# Substitutions in an antibody Fv against a Clostridiaceae pyruvate kinase

The target is pyruvate kinase from Clostridiaceae, possibly a single domain of it: MSSIYIVDRIEGKYAVCETEKKEMVDIELTNIFGIVKEGKVILKREDGYYVDEEATIKRKDEIKKLMEGMWEE

The starting Fv, numbered sequentially along each chain: VH: EVQLEESGGGLVTPGGSLRLSCAASGYPSRYSVESWVRQTPEKRLEWVAFIYKGGRYTSYPDTVKGRFTISRDDAKNTLYLQMSSLQSEDTAMYYCTRIIKPNEYYWGRGTTLTVSS VL: QAVVTQESALTTSPGETVTLTCRSSTGAVGNDLPANWVQEKPDHLFTGLIGAHGIRIAGVPVRFSGSLIGGKAALTITGAQTEDEAIYFCALWYDSFQVFGGGTKLTVL

Here is the predicted structure of the unmutated complex.
């Protein structure tokens, strides 16, 4: 039932992704629309998987702010 | 198979404006990555704009940000590049490109822009 | 400012294996910097060869392969043919932008 995936790494022809439930799944690269790389947010649709560039940027900004807070304490 | 055809290039004086068009044959995909890439007279390739997910996300390098606007007409399956405040360094052959999936990557034949006084 | 560097020219012979490389000024090229490979032939004919992560573009001959070698993106032509004489560009995808290399002129003699 997962609809959102985070790319953890690339192995061979697969994106190894973390699901909303913290499980790891392999998604074949040729089933993903867009530019796939580590850290991209993937959305599951009826006809395949899609990189969400907007969500990717938002997630990256949130992580950056969290890491900056760690160093500032 | 997708074919891409650019048009609208020409000779423009510095400070002028021009709109490039790229007509695509084949089925349009809202999730493809569509781009404009230019080849300078020195044969360098430079990315100048992306559009993704039907126009919700666009990106530009600092060299053209604020002067160039990428847009898309889904009904006509046509990609546009609106250019303003043109300068001599914008002289290039302009190509539209489309990445649909990791194994589908298409280039047009290009249209020439010359900025000269 | 990211710079992508390729060999300016390489010469090979029909039937030989040749490898073109693509380096980033920001560090090693891994799966975090997906590479595309594009072929330019006269007159201004650009053809995608390799998509991200070594995925061959549909219809491209199997003699073309993409890989990561020694912290660089690599395009290998196994059994070069005379029609492979062309200019080959790599492009690296940084987060929200793309940078092309200067291109490698491949001569097949």

All structures and binding outcomes here come from computational prediction, and none has been measured.

## 1. Heavy-chain K53→G + N103→D

This pair is predicted to strengthen binding and becomes the current lead. In CDR-H2, K53 sits near target R45, and glycine removes that like-charge pairing while only grazing target E53. In CDR-H3, D103 rests on target T30 as the asparagine did, and heavy-chain K101 now packs there too. Relief of repulsion is a plausible cause, though either substitution could be responsible.

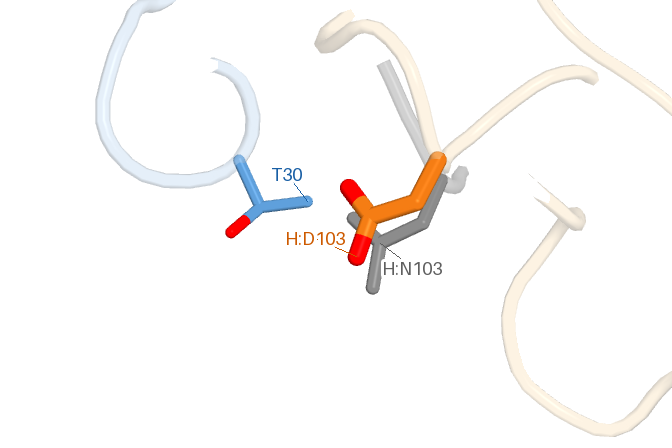
Heavy-chain N103→D beside target T30, with the old side chain in gray, the new one in orange and the target in blue. Each close-up shows one of several predicted models, with close polar atoms joined by dashes; a bond that most other predictions lack is treated as absent in the text.

## 2. Heavy-chain R30→N

The variant ranks about level with the current lead, which stays. R30 in CDR-H1 is another positive charge near target R45, and asparagine makes no lasting contact in its place. Removing this repulsion apparently gains little.

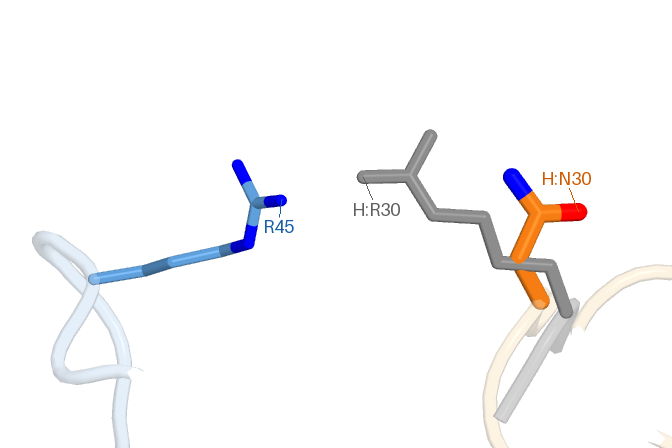
Heavy-chain R30→N with target R45.

## 3. Heavy-chain I100→R + light-chain G54→A

Predicted binding weakens, and the complex has no reliable placement. Heavy-chain I100 in CDR-H3 packs against target F33 and forms a main-chain hydrogen bond with target G34. A charged arginine probably suits that aromatic neighbor poorly. Light-chain G54 in CDR-L2 has no steady contact, but alanine could still disturb its loop.

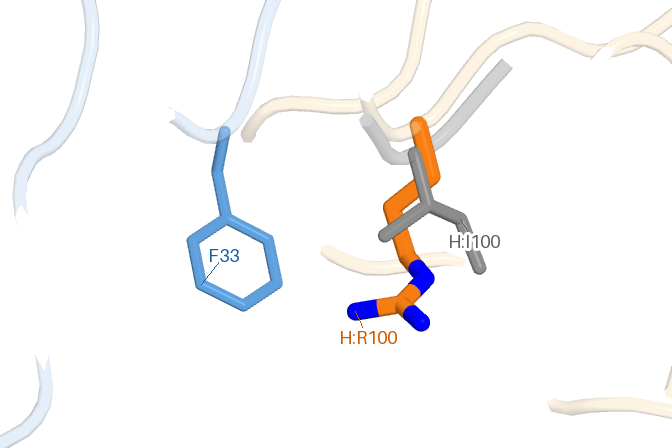
Heavy-chain I100→R with target F33.

## 4. Heavy-chain Y52→F + D103→S

This variant ranks lower than the current lead. In CDR-H2, F52 keeps the tyrosine's packing on target E53 and adds target I57, while S103 all but loses the aspartate's contact with target T30. The cost may lie in that looser fit or in removing a hydroxyl beside a charged surface.

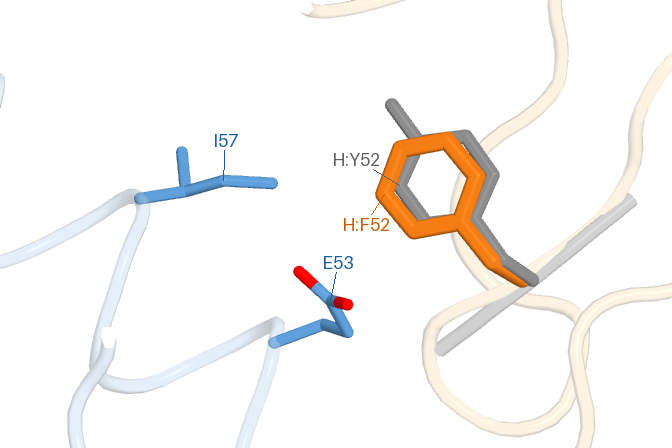
Heavy-chain Y52→F with target E53 and I57.

## 5. Heavy-chain K101→D + light-chain D95→G

A large loss of binding is predicted, with no dependable docking. Heavy-chain K101 in CDR-H3 lies along target T30 and F33 and hydrogen-bonds to the T30 backbone. Aspartate has neither the reach nor the donor group to do the same. Glycine also removes the salt bridge from light-chain D95, in CDR-L3, to target K37, so both changes are suspect.

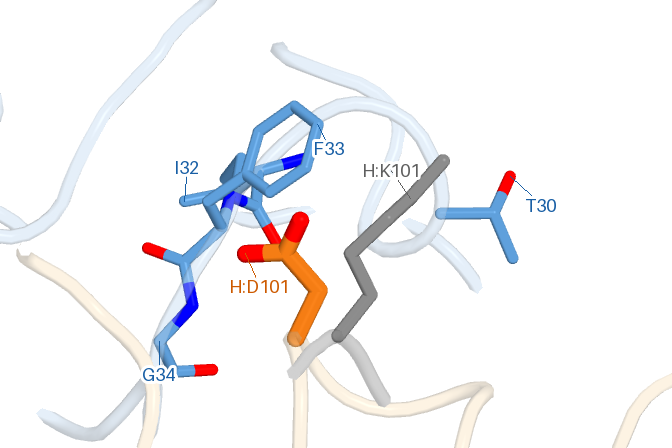
Heavy-chain K101→D, overlaid on the earlier design's pose, with target T30, I32, F33 and G34.

## 6. Heavy-chain Y57→R + P102→G

The pair ranks far lower, and its position on the target is uncertain. In the current lead, Y57 of CDR-H2 covers the helical target residues E54 and I57, and P102 of CDR-H3 leans on target L29. Arginine gives up the aromatic face, while glycine removes a nonpolar contact and likely loosens the loop.

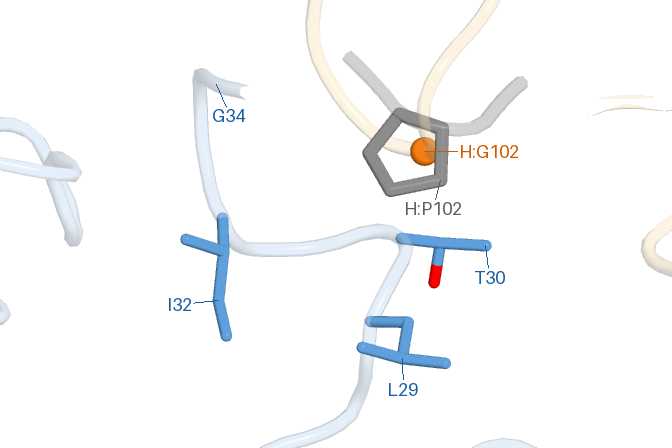
Heavy-chain P102→G with target L29, T30, I32 and G34.

## 7. Heavy-chain V33→W + P102→V

These substitutions are expected to help, and the variant becomes the current lead. In CDR-H1, W33 keeps the valine's contact with target I35 and extends to target E53, both packing and hydrogen-bonding there. An indole suits such a mixed site, offering a broad ring and an NH donor. V102 retains target L29 and adds T30, and heavy-chain R30 no longer lies close to target R45. Both new residues broaden the interface, so the credit cannot be divided.

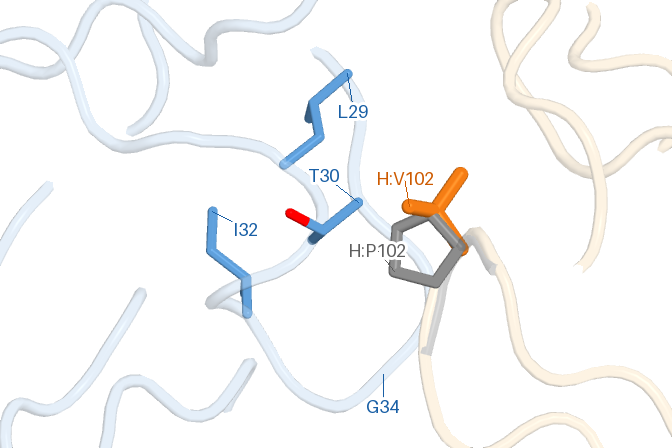
Heavy-chain P102→V with target L29, T30, I32 and G34.

## 8. Heavy-chain K101→T

On its own, this substitution is predicted to weaken binding. Threonine trades the lysine's contacts with target T30 and F33 for packing on G34 and I35 and a hydrogen bond to the G34 backbone. Heavy-chain V102 and D103 pick up target F33, and light-chain P34 meets target I35. However, heavy-chain W33 loses I35 and its hydrogen bond to E53, and heavy-chain I100 loses its main-chain bond to G34. The lysine seems to hold the surrounding contacts in register.

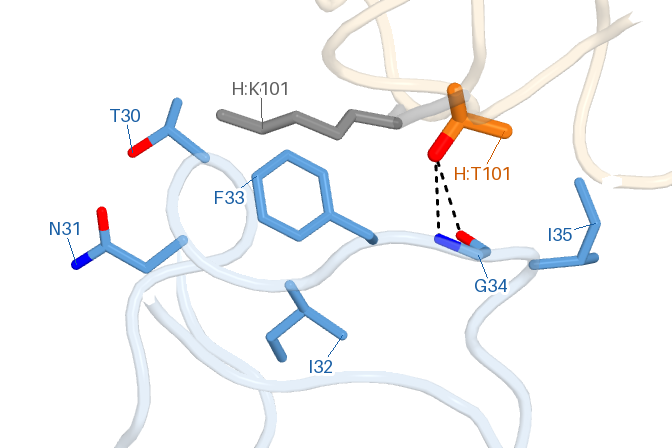
Heavy-chain K101→T with target T30 through I35.

## 9. Heavy-chain S29→K + Y31→H

The variant ranks higher and takes over as the current lead. Both positions are in CDR-H1. Residue 29 makes no steady contact before or after, and H31 keeps the tyrosine's packing on target Y50 but gives up D52. These contacts do not explain the gain.

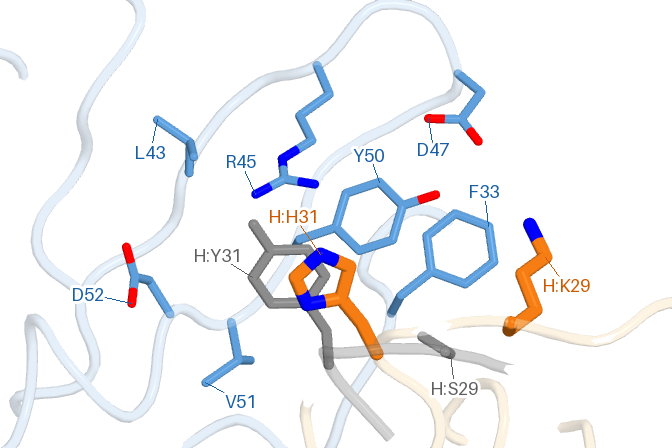
Heavy-chain Y31→H + S29→K with nearby target residues, including F33, R45, Y50 and D52.

## 10. Light-chain P34→Y + H53→K

Binding is predicted to weaken sharply, and no trustworthy complex emerges. P34 in CDR-L1 packs on target K37, while H53 in CDR-L2 fits against target I10 and L29 and hydrogen-bonds to the V36 backbone. Lysine is probably a poor substitute for a compact ring among nonpolar side chains, and tyrosine may crowd the proline's site.

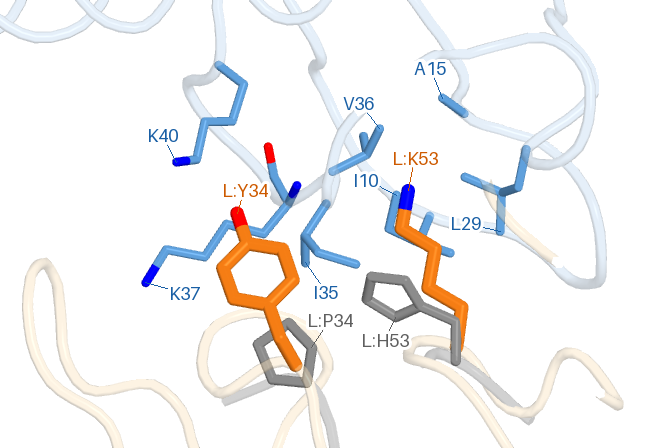
Light-chain P34→Y + H53→K, overlaid on the earlier design's pose, with target residues including I10, L29, V36 and K37.

## 11. Heavy-chain K101→G + light-chain D32→N

This combination ranks far lower and cannot be placed with confidence. Glycine removes the side chain through which heavy-chain K101 engages target T30 and F33. Light-chain D32 in CDR-L1 bonds to target K37 through its backbone, which asparagine could also do, though without the complementary charge. Given variant 8, the missing lysine is the likelier cause.

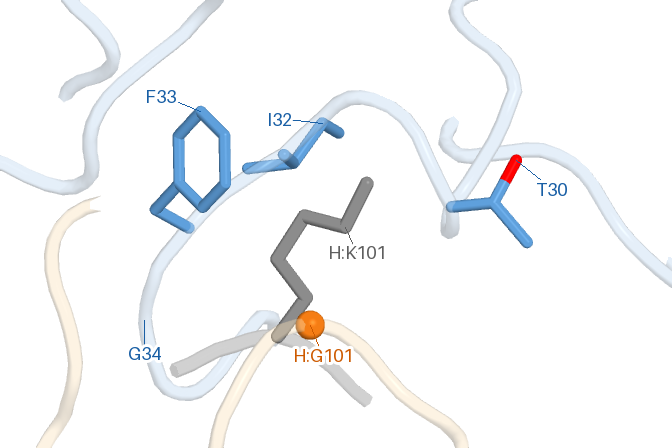
Heavy-chain K101→G with target T30, I32, F33 and G34.

## 12. Heavy-chain R30→Y + light-chain I57→V

Predicted binding strengthens, making this the current lead. Neither heavy-chain position 30 nor light-chain position 57, in CDR-L2, holds a steady contact before or after. Heavy-chain K101 gains packing on target I32, so the benefit may be an indirect improvement in fit.

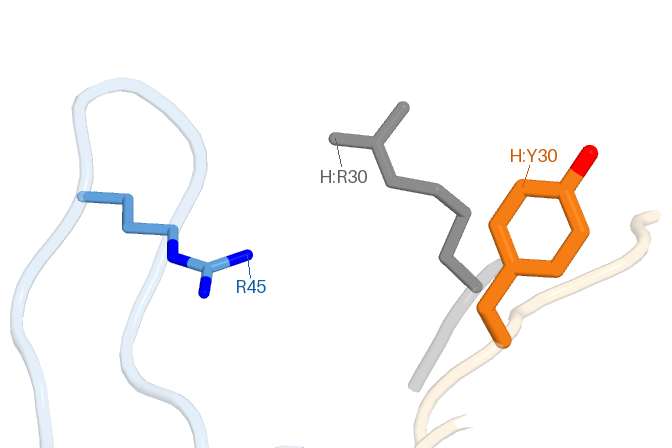
Heavy-chain R30→Y with target R45.

## 13. Light-chain S96→D

This single substitution ranks higher and is carried forward. Neither serine nor aspartate settles against the target from this CDR-L3 position. Extra negative charge beside light-chain D95 might favor the approach to target K37, but no direct contact accounts for the result.

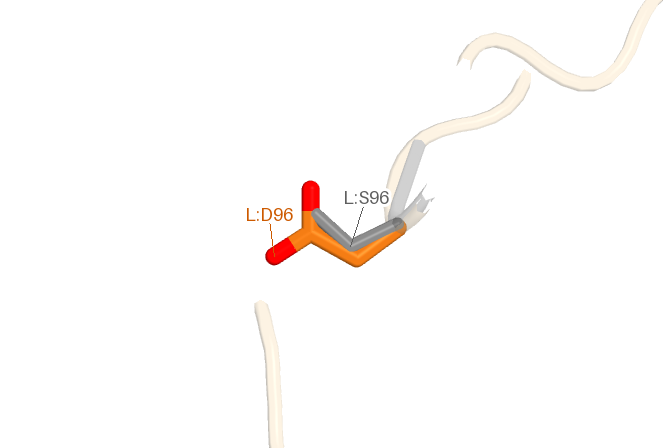
Light-chain S96→D, with no target residue near enough to be drawn.

## 14. Heavy-chain I100→V + K101→F

The pair is expected to hurt badly. V100 preserves the isoleucine's contacts with target F33 and G34. F101 packs along target T30 through F33, adding N31, but cannot supply the lysine's hydrogen bond to the T30 backbone. Heavy-chain H31 gains target F33 and heavy-chain Y57 gains E53, yet heavy-chain W33 lets go of E53 and heavy-chain R56 stops packing on E54. Extra packing does not appear to make up for the lost hydrogen bonds.

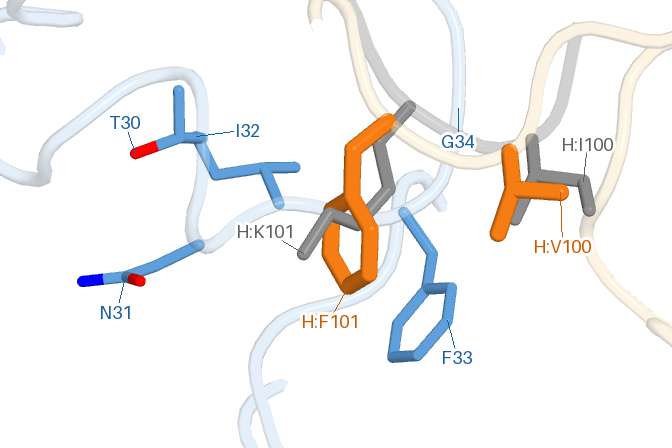
Heavy-chain K101→F + I100→V with target T30 through G34.

## 15. Heavy-chain Y30→F

Predicted binding is essentially unchanged, so tyrosine stays. In the current lead Y30 has come to rest on target F33 and Y50, whereas phenylalanine makes no persistent contact. That packing therefore seems to contribute little.

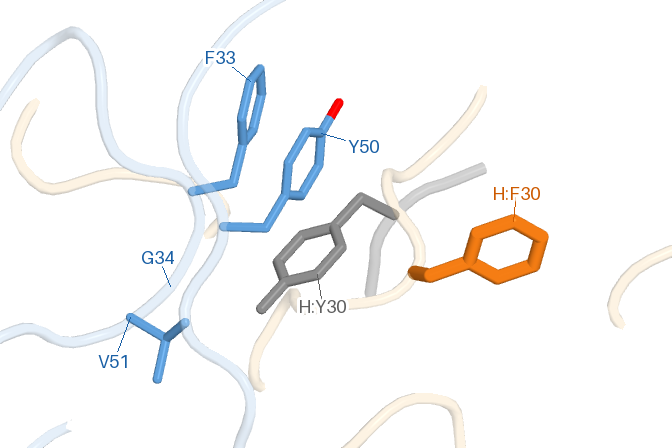
Heavy-chain Y30→F with target F33, G34, Y50 and V51.

## 16. Heavy-chain Y52→F + D103→K

The variant ranks lower. F52 still packs on target E53 and K103 on target T30, but heavy-chain V102 loses target L29 and light-chain I55 loses target K13. Reversing the charge at 103 may shift that edge of the interface. As in variant 4, though, the tyrosine and aspartate leave together, so their effects cannot be separated.

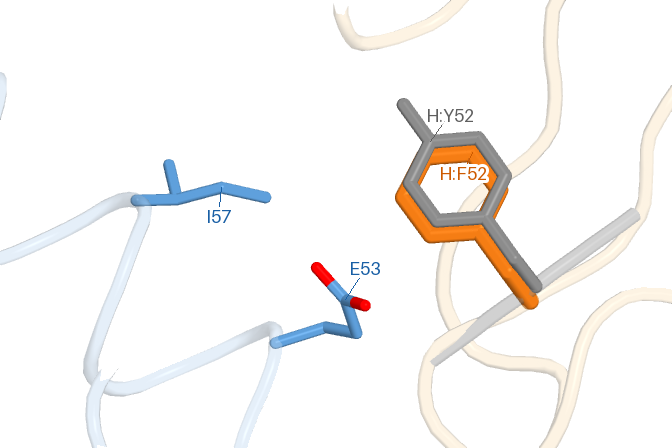
Heavy-chain Y52→F with target E53 and I57.

## 17. Heavy-chain D103→R + light-chain H53→S

Much weaker binding is predicted, and the Fv docks differently. Heavy-chain R103 leaves target T30 and merely brushes E73. Light-chain S53 keeps none of the histidine's contacts with target I10, L29 and V36. Losing that ring may release the light chain, though the bulky arginine could also displace the Fv.

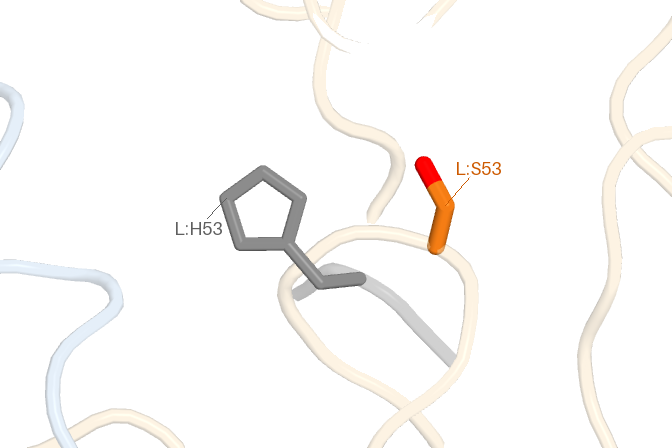
Light-chain H53→S, with the old binder overlaid on the new pose and no target residue within drawing range.

## 18. Heavy-chain G53→V + I99→L

These substitutions are expected to hurt, and the current lead stands. L99 in CDR-H3 packs on target I35 as the isoleucine did, while V53 loses the glycine's faint contact with target E53. Heavy-chain Y52 gains a hydrogen bond to the target V51 backbone, but heavy-chain R56 and Y57 both leave target E54, breaking the R56 salt bridge. A branched residue at 53 may reshape CDR-H2, although the leucine cannot be excluded.

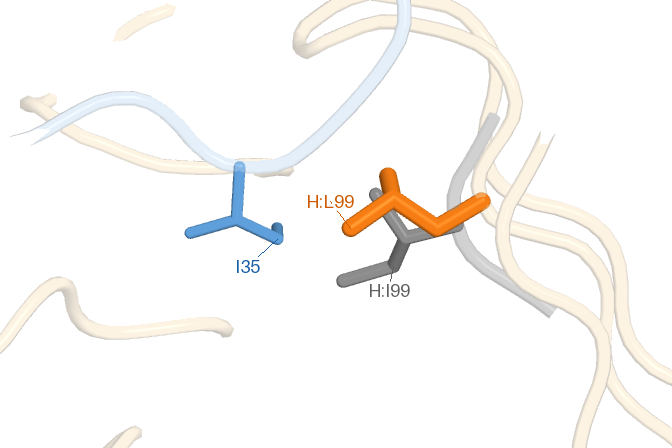
Heavy-chain I99→L with target I35.

## The final design

The best design is variant 13, which ranks far higher than the start and has a confidently predicted interface. It carries heavy-chain S29→K + R30→Y + Y31→H + V33→W + K53→G + P102→V + N103→D and light-chain I57→V + S96→D.

Its sequence is: VH: EVQLEESGGGLVTPGGSLRLSCAASGYPKYHSWESWVRQTPEKRLEWVAFIYGGGRYTSYPDTVKGRFTISRDDAKNTLYLQMSSLQSEDTAMYYCTRIIKVDEYYWGRGTTLTVSS VL: QAVVTQESALTTSPGETVTLTCRSSTGAVGNDLPANWVQEKPDHLFTGLIGAHGIRVAGVPVRFSGSLIGGKAALTITGAQTEDEAIYFCALWYDDFQVFGGGTKLTVL

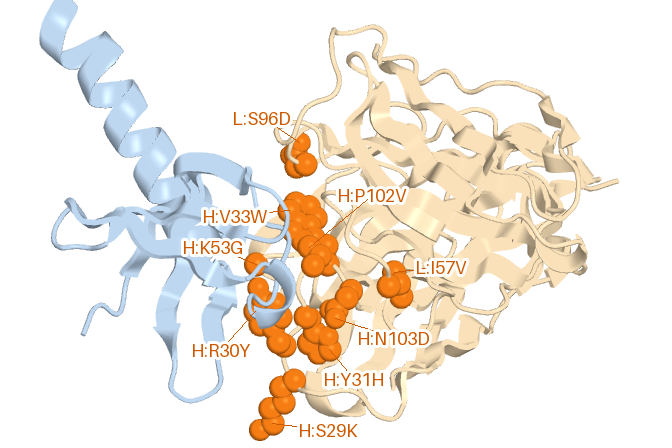
The final complex, with the target in pale blue, the binder in pale orange and side chains that differ from the start as orange spheres.

## What this target wants from a binder

The predictions favor a close grip by CDR-H3 on target L29 through I35. Heavy-chain K101 has the clearest support, since every variant replacing it ranks lower, and it offers both length for packing and a donor for the T30 backbone. Around it, the favored design has branched nonpolar residues at heavy-chain 99, 100 and 102, facing target I35, F33 and L29, and aspartate at 103 against T30.

On the target's acidic helix, the favored heavy-chain residues are W33 and Y52 at E53, R56 paired with E54, and Y57 over I57, with glycine at heavy-chain 53. The light chain supplies H53 against target I10, L29 and the V36 backbone, N31 at I10, W93 on I35, and D95 opposite K37. An aspartate at light-chain 96 also helps in the model, despite making no steady contact.

The predictions argue against replacing heavy-chain K101 or light-chain H53, against positive charge at heavy-chain 100 or 103, and against trading hydrogen bonds and salt bridges for extra packing. Apart from K101, those warnings rest on paired substitutions and are less certain. Heavy-chain position 30 appears tolerant of change.